Interviewer: What surface does the binder cover?

Designer: A patch made mostly of loops, mixing aromatic and charged side chains, on the MOSC domain-containing protein YiiM from Verrucomicrobiae. All structures and outcomes here are computed, not measured.

Interviewer: The target reads: MQILHIYISPEHNYFGHHGQPPGESPAQEVETVECVAGKGLVGDRFFDFKEKYKGQVTFFAHEVYERLCEEFQAMGVSPSVFRRNIITKGVNLNDLVGEEFEIQGVRFKGTEECKPCYWMDQALAPGAEAAMKGNGGLRAQILRSGLLKRG

The starting 90-residue minibinder reads: NELADETEHNLEQLVNIATDIKYTEDEEFYQELKKMAFPPMDFLLKRFGDPELAELIEKLKNAKTKEDFAKYIEEFIKAGLRAEKAEEEQ

A model of the two together, with the target as the first chain:
């Protein structure tokens, strides 16, 4: 498994919103992120959201992003539009639902498949939300803290 | 349980809608986001029957500014989280 991109979205930021198109995610790409057991990703809008939160971190397959962009001929669309934290390559994320797994010393439990976001048709193309069914990504809990980095 | 999973999903949707409301400069998208917020809020009101949630929904229906709408939706999210926690502790 490779980590190709890491995204976080701040809880709020009405100062840093300049010039973004409608419906675009305010996600920030980072080189590394701190994963905190039971809480989530430091700097992300869902960090310490609630006890036993099933979406402390989210994963999305770059292969699914590539396939959707090709299918809808969506040129220049960033993977950040899916609003997932960790963009992966070389893993079947659905196989991780209900499973414990480890990446770079950080331990996770896959909790469930992510549902598509309400803005996908605007962000990618009409029909994108429906096309993501069954490939929405993976929600997980963090069992052991550590750092994740691209690579 | 499936009801708890659906509750979490609706709270999560409201967080994302509130975030987009704060960041958007597009008036048409803002009006769409406002409309999108009510079904998750109606679900949570039905789910918990909490008078605070009902009161906040009325404030949201009557909000005249983007700032007031954003303020009340954040209050709604917090109230929903409190109601969920109180139920889990029974």
């Amino acid at each position: 498994m490779q980590i190709l991109h890491i995204y976080i979205s701040p809880e709020h930021n009405y100062f840093g919103h300049h010039g973004q198109p409608p419906g675009e995610s305010p996600a920030q790409e980072v080189e590394t992120v701190e994963c905190v057991a039971g809480k989530g990703l430091v700097g992300d809008r869902f960090f310490d959201f609630k006890e036993k939160y099933k979406g402390q971190v989210t994963f999305f397959a770059h292969e699914v992003y590539e396939r959707l962009c090709e299918e809808f001929q969506a040129m220049g669309v960033s993977p950040s539009v899916f609003r997932r934290n960790i963009i992966t390559k070389g893993v079947n994320l659905n196989d991780l639902v209900g499973e414990e797994f480890e990446i770079q010393g950080v331990r996770f439990k896959g909790t469930e498949e992510c549902k598509p976001c309400y803005w996908m048709d605007q962000a990618l193309a009409p029909g994108a939300e429906a096309a993501m069914k069954g490939n929405g990504g993976l929600r997980a809990q963090i069992l052991r803290s550590g750092l994740l980095k691209r690579g | 349980n499936e009801l708890a999973d659906e509750t979490e999903h609706n709270l999560e949707q409201l967080v994302n809608i509130a975030t987009d409301i704060k960041y958007t400069e597009d008036e048409e998208f803002y009006q769409e986001l406002k409309k999108m917020a009510f079904p998750p809020m109606d679900f949570l009101l039905k789910r918990f029957g909490d008078p605070e949630l009902a009161e906040l929904i009325e404030k949201l229906k009557n909000a005249k500014t983007k700032e007031d709408f954003a303020k009340y939706i954040e209050e709604f999210i917090k109230a929903g989280l409190r109601a969920e926690k109180a139920e889990e502790e029974q």

Binder Glu25, in a loop, has no lasting target contact. Is binding worse or better with Glu25 to Gln?

Designer: Predicted binding is far better, so Gln25 is carried forward. It rests against target Pro22, where a neutral amide may sit more easily than a charge.

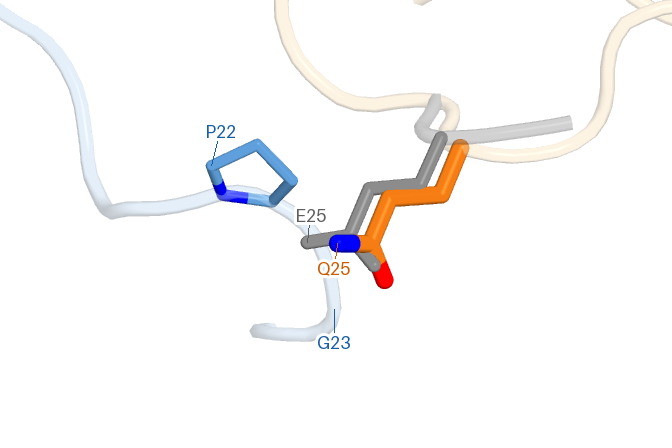
Glu25 to Gln near target Pro22 and Gly23, with the old side chain gray, the new orange and target residues blue. Each close-up shows one of several predicted models, with close polar atoms joined by dashes; the text follows the consensus of the predictions, so the two can differ.

Interviewer: In the binder's first helix, Thr19 touches target Arg45. Does Thr19 to Ile affect binding?

Designer: Not appreciably in the predictions, so Thr19 stays. Isoleucine meets target Tyr14 instead, perhaps an even trade.

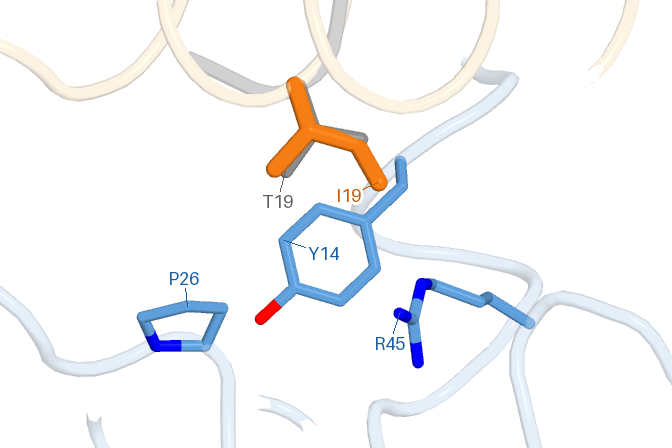
Thr19 to Ile near target Tyr14, Pro26 and Arg45.

Interviewer: Binder Tyr23 lies against target Gln20 and Pro26. Does Tyr23 to Met undermine the best design so far?

Designer: Yes, modelled binding weakens. Methionine keeps only Pro26, suggesting that a ring spans this loop better.

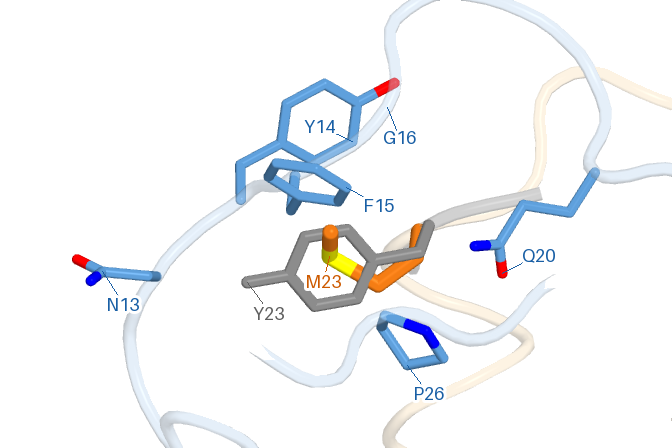
Tyr23 to Met near target Gln20 and Pro26.

Interviewer: Binder Glu8 forms salt bridges with target Lys50 and Arg139, while binder Lys22 grazes target Tyr14 and Pro22. Do Glu8 to Leu, Lys22 to Arg and Tyr23 to Phe make the binder less effective?

Designer: Yes, by prediction. Leu8 loses both bridges, and Arg22 and Phe23 only skim the target. Lost charge pairing may matter, but no change is isolated.

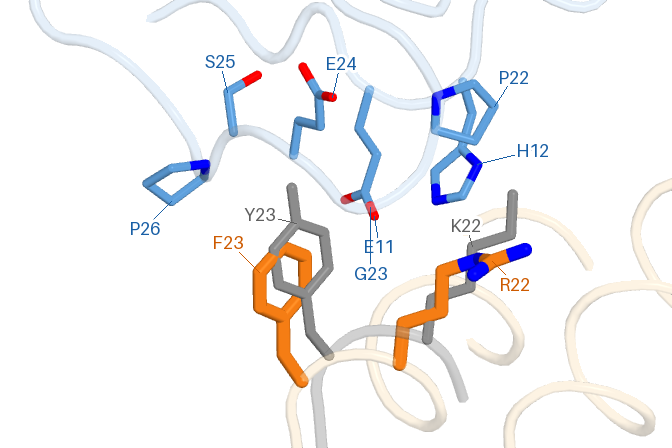
Tyr23 to Phe and Lys22 to Arg near target Pro22, Ser25 and Pro26.

Interviewer: Binder Asp5 pairs with target Lys54. How does Asp5 to Glu compare with the best design so far?

Designer: Its predicted affinity falls short. The bridge survives, but the longer acid may sit less comfortably beside negatively charged target Glu112.

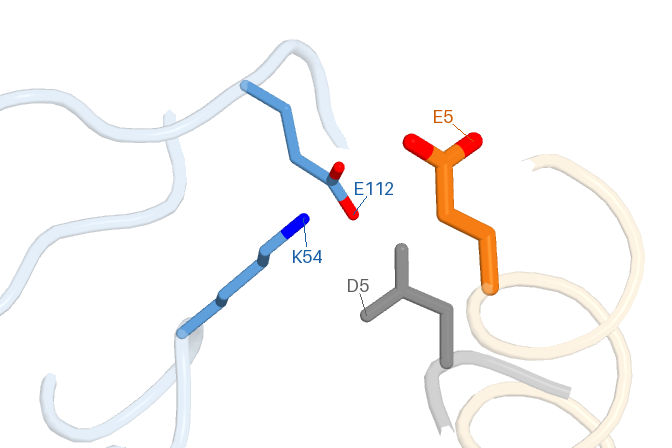
Asp5 to Glu near target Lys54 and Glu112.

Interviewer: Binder Leu33 touches target Tyr118, binder Glu74 has no steady partner, and binder Glu84 pairs with target Lys50. Is binding worse or better with Leu33 to Tyr, Glu74 to Arg and Glu84 to Ile?

Designer: Worse, as computed. Tyr33 adds target Trp119 and Arg74 pairs with target Glu11, but Ile84 gives up the Lys50 bridge. That loss may outweigh the gains, though the effects can't be separated.

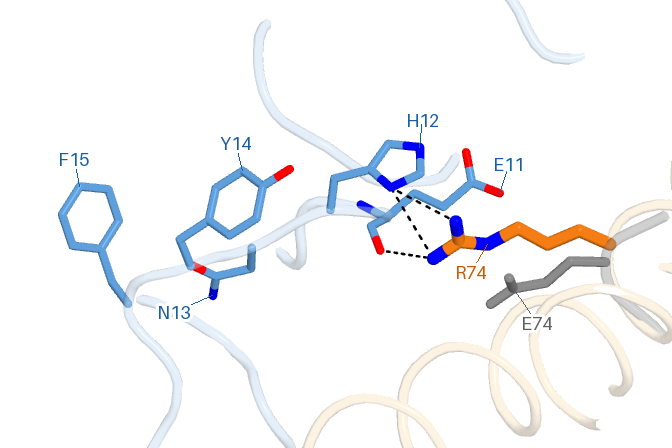
Glu74 to Arg near target Glu11.

Interviewer: In the binder's fourth helix, Ile77 just brushes target Phe49. Does Ile77 to Val affect binding?

Designer: It seems to: predicted binding improves, and Val77 is kept. It nestles against Phe49, perhaps because the smaller side chain fits the ring better.

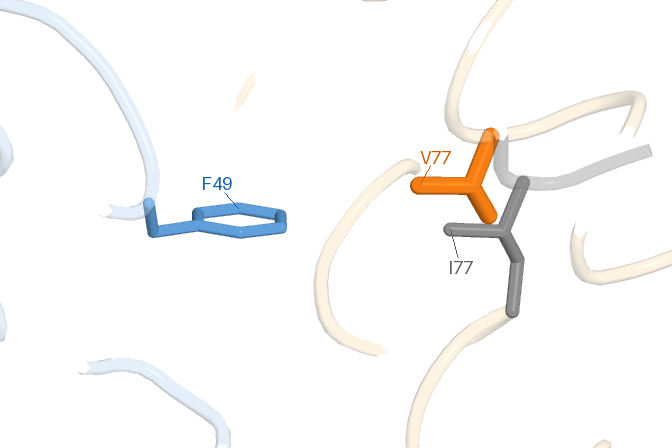
Ile77 to Val near target Phe49.

Interviewer: In the binder's second helix, Phe29 contacts target Tyr118 and Gln122. Does Phe29 to Met undermine binding?

Designer: It is predicted to. Methionine shifts to target Trp119, and binder Asn16 loses a backbone hydrogen bond to Tyr118. With these neighbours, the ring may help seat the binder.

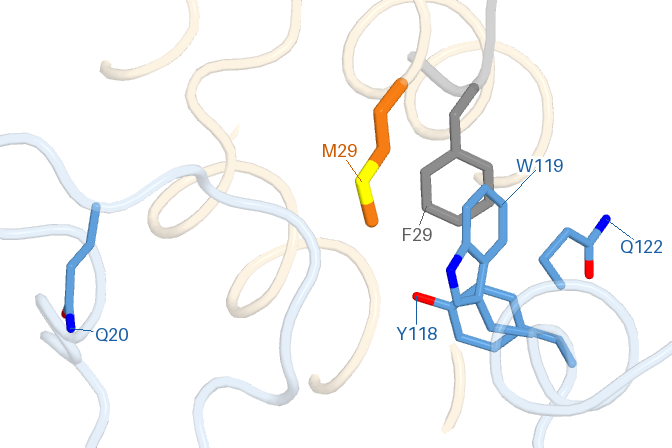
Phe29 to Met near target Tyr118, Trp119 and Gln122.

Interviewer: Binder Leu81 leans on target Phe49 and Lys50. Does Leu81 to Met make the binder less effective?

Designer: Yes, computed binding is weaker. Methionine keeps both partners, so the contacts don't explain it.

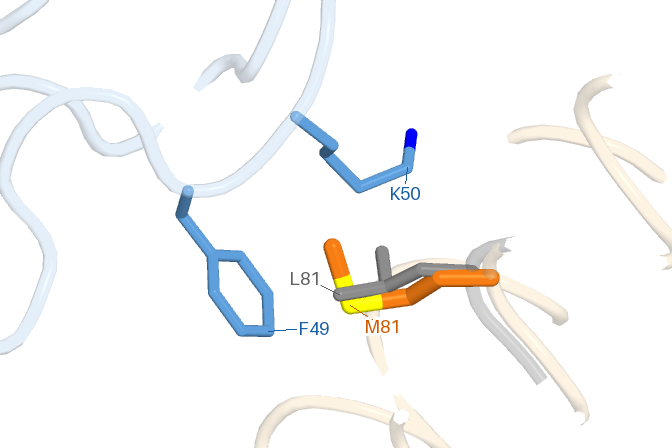
Leu81 to Met near target Phe49 and Lys50.

Interviewer: Binder Glu12 hydrogen-bonds to target Tyr53 and pairs with target Arg139. How does a variant combining Glu12 to Ile, Asp5 to Tyr and Phe29 to Ser compare?

Designer: It falls far short in predicted affinity. Tyr5 and Ile12 still touch the target, but the Lys54 and Arg139 bridges and the Tyr53 hydrogen bond go, and Ser29 has no steady partner. Any of these losses could contribute.

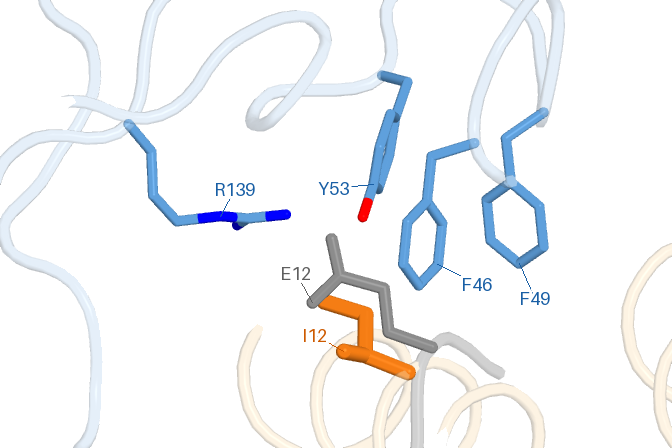
Glu12 to Ile near target Phe46, Tyr53 and Arg139.

Interviewer: Returning to the binder's bridge from Glu84 to target Lys50, is binding worse or better with Glu84 to Leu alone?

Designer: Worse in the model. Leucine touches Lys50 but cannot pair with its charge, which suggests that this position needs the acid.

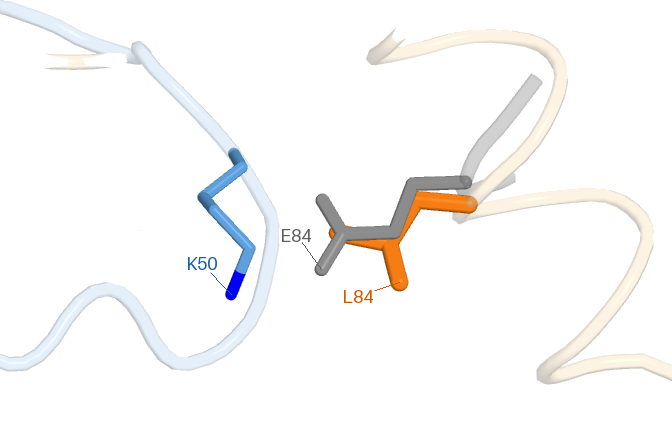
Glu84 to Leu near target Lys50.

Interviewer: Besides its bridges, binder Glu8 hydrogen-bonds to the backbone of target Lys54. Does Glu8 to Tyr affect binding?

Designer: It seems to: predicted binding weakens greatly. Tyrosine lies against target Phe49 and Lys50, and those polar links vanish, as does binder Glu84's bridge. The bulky, neutral ring probably disrupts the charge network.

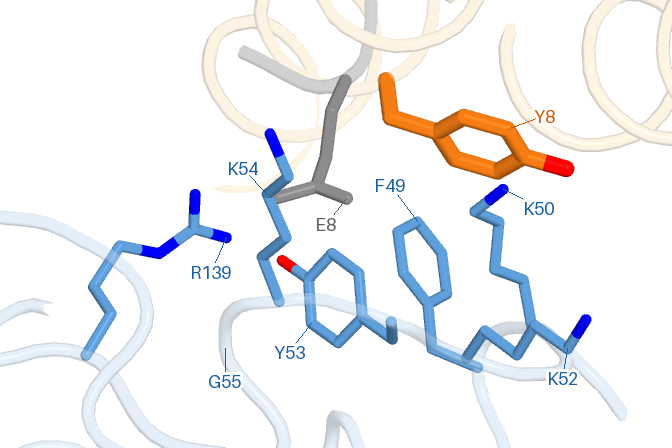
Glu8 to Tyr near target Phe49, Lys50 and Arg139.

Interviewer: Binder Thr19 now hydrogen-bonds to target Arg45, binder Phe29 still meets target Tyr118 and Gln122, and binder Pro40 has no regular contact. Do Thr19 to Ile, Phe29 to Met and Pro40 to Arg undermine the best design so far?

Designer: No, they are predicted to build on it, and all three are kept. Ile19 touches target Glu11, Pro26 and Arg45; Met29 meets target Gln20 and Trp119; Arg40 grazes Tyr118. Separately, before Val77, Ile19 made little difference, and Met29 alone later hurt, so either Arg40 or the combination may be responsible.

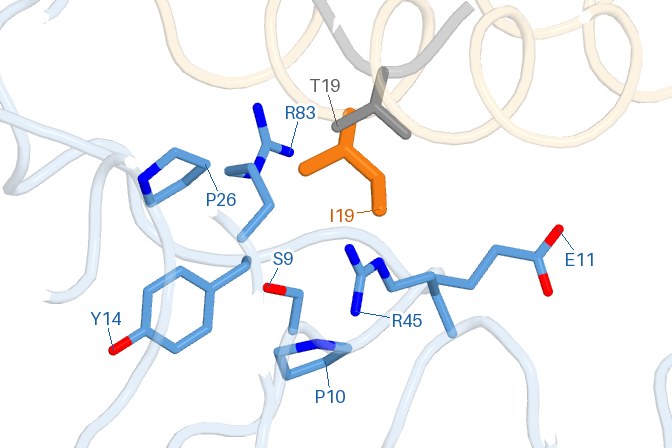
Thr19 to Ile near target Glu11, Pro26 and Arg45.

Interviewer: Binder Glu8 still has both bridges, binder His9 touches target Lys115, and binder Lys85 pairs with target Glu51. Do Glu8 to Asp, His9 to Asp and Lys85 to Gln make the binder less effective?

Designer: Yes, weaker binding is expected. Asp8 keeps target Lys50 but seems too short for Arg139, Asp9 still touches Lys115, and Gln85 loses Glu51. No single change can be blamed.

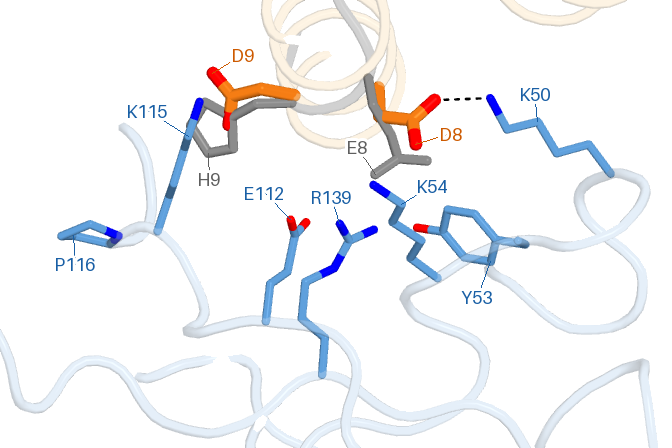
Glu8 to Asp and His9 to Asp near target Lys50, Lys115 and Arg139.

Interviewer: Binder Asp20, next to Ile19, pairs with target Arg83 and hydrogen-bonds to target Tyr118. How does a variant with His9 to Ser, Ile19 to Asp and Asp20 to Tyr compare?

Designer: Its modelled affinity falls far short. Ser9 hydrogen-bonds to target Lys115 and Asp19 pairs with target Arg45 and Arg83, but Tyr20 merely rests on Arg83. The new links may not replace those of Asp20 and Ile19.

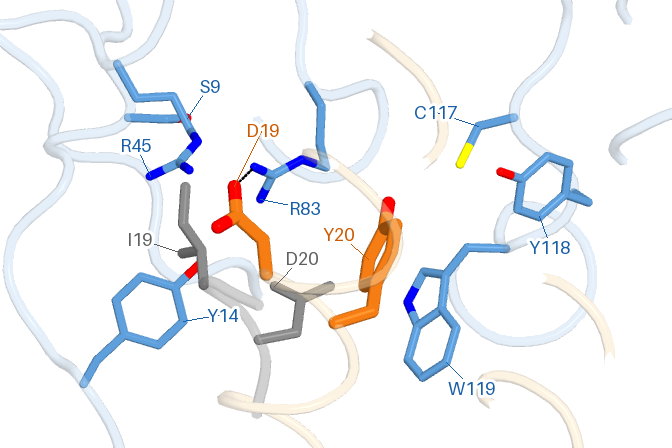
Ile19 to Asp and Asp20 to Tyr near target Arg45, Arg83 and Tyr118.

Interviewer: Which design is best overall?

Designer: The one carrying Glu25 to Gln, Ile77 to Val, Thr19 to Ile, Phe29 to Met and Pro40 to Arg. It is predicted to bind far better than the start, with a confidently modelled interface. It reads: NELADETEHNLEQLVNIAIDIKYTQDEEMYQELKKMAFPRMDFLLKRFGDPELAELIEKLKNAKTKEDFAKYIEEFVKAGLRAEKAEEEQ

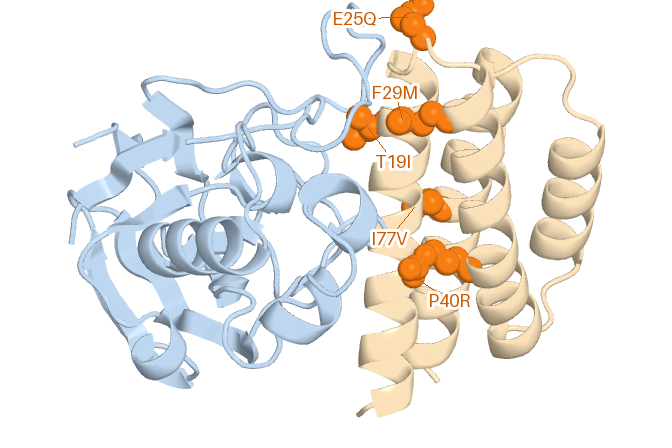
The final complex, with the target pale blue, the binder pale orange and side chains that differ from the start as orange spheres.

Interviewer: What does this target want from a binder?

Designer: The predictions favor binder acids facing the target's basic residues: Asp5 at Lys54, Glu8 at Lys50 and Arg139, and Glu84 at Lys50. Glu12 at Arg139 and Asp20 at Arg83 fit that pattern, though neither is changed alone.

Around them, they favor small, nonpolar Val77 and Leu81 on target Phe49, aromatic Tyr23 on target Pro26, and neutral Gln25 in the binder's loop. Nonpolar side chains on the second helix cover target Tyr118 and Trp119, but binder Ile19, Met29 and Arg40 are supported only as a set.

They argue against swapping the paired acids for hydrophobic or aromatic residues, and against assuming that an acid of a different length will serve equally well.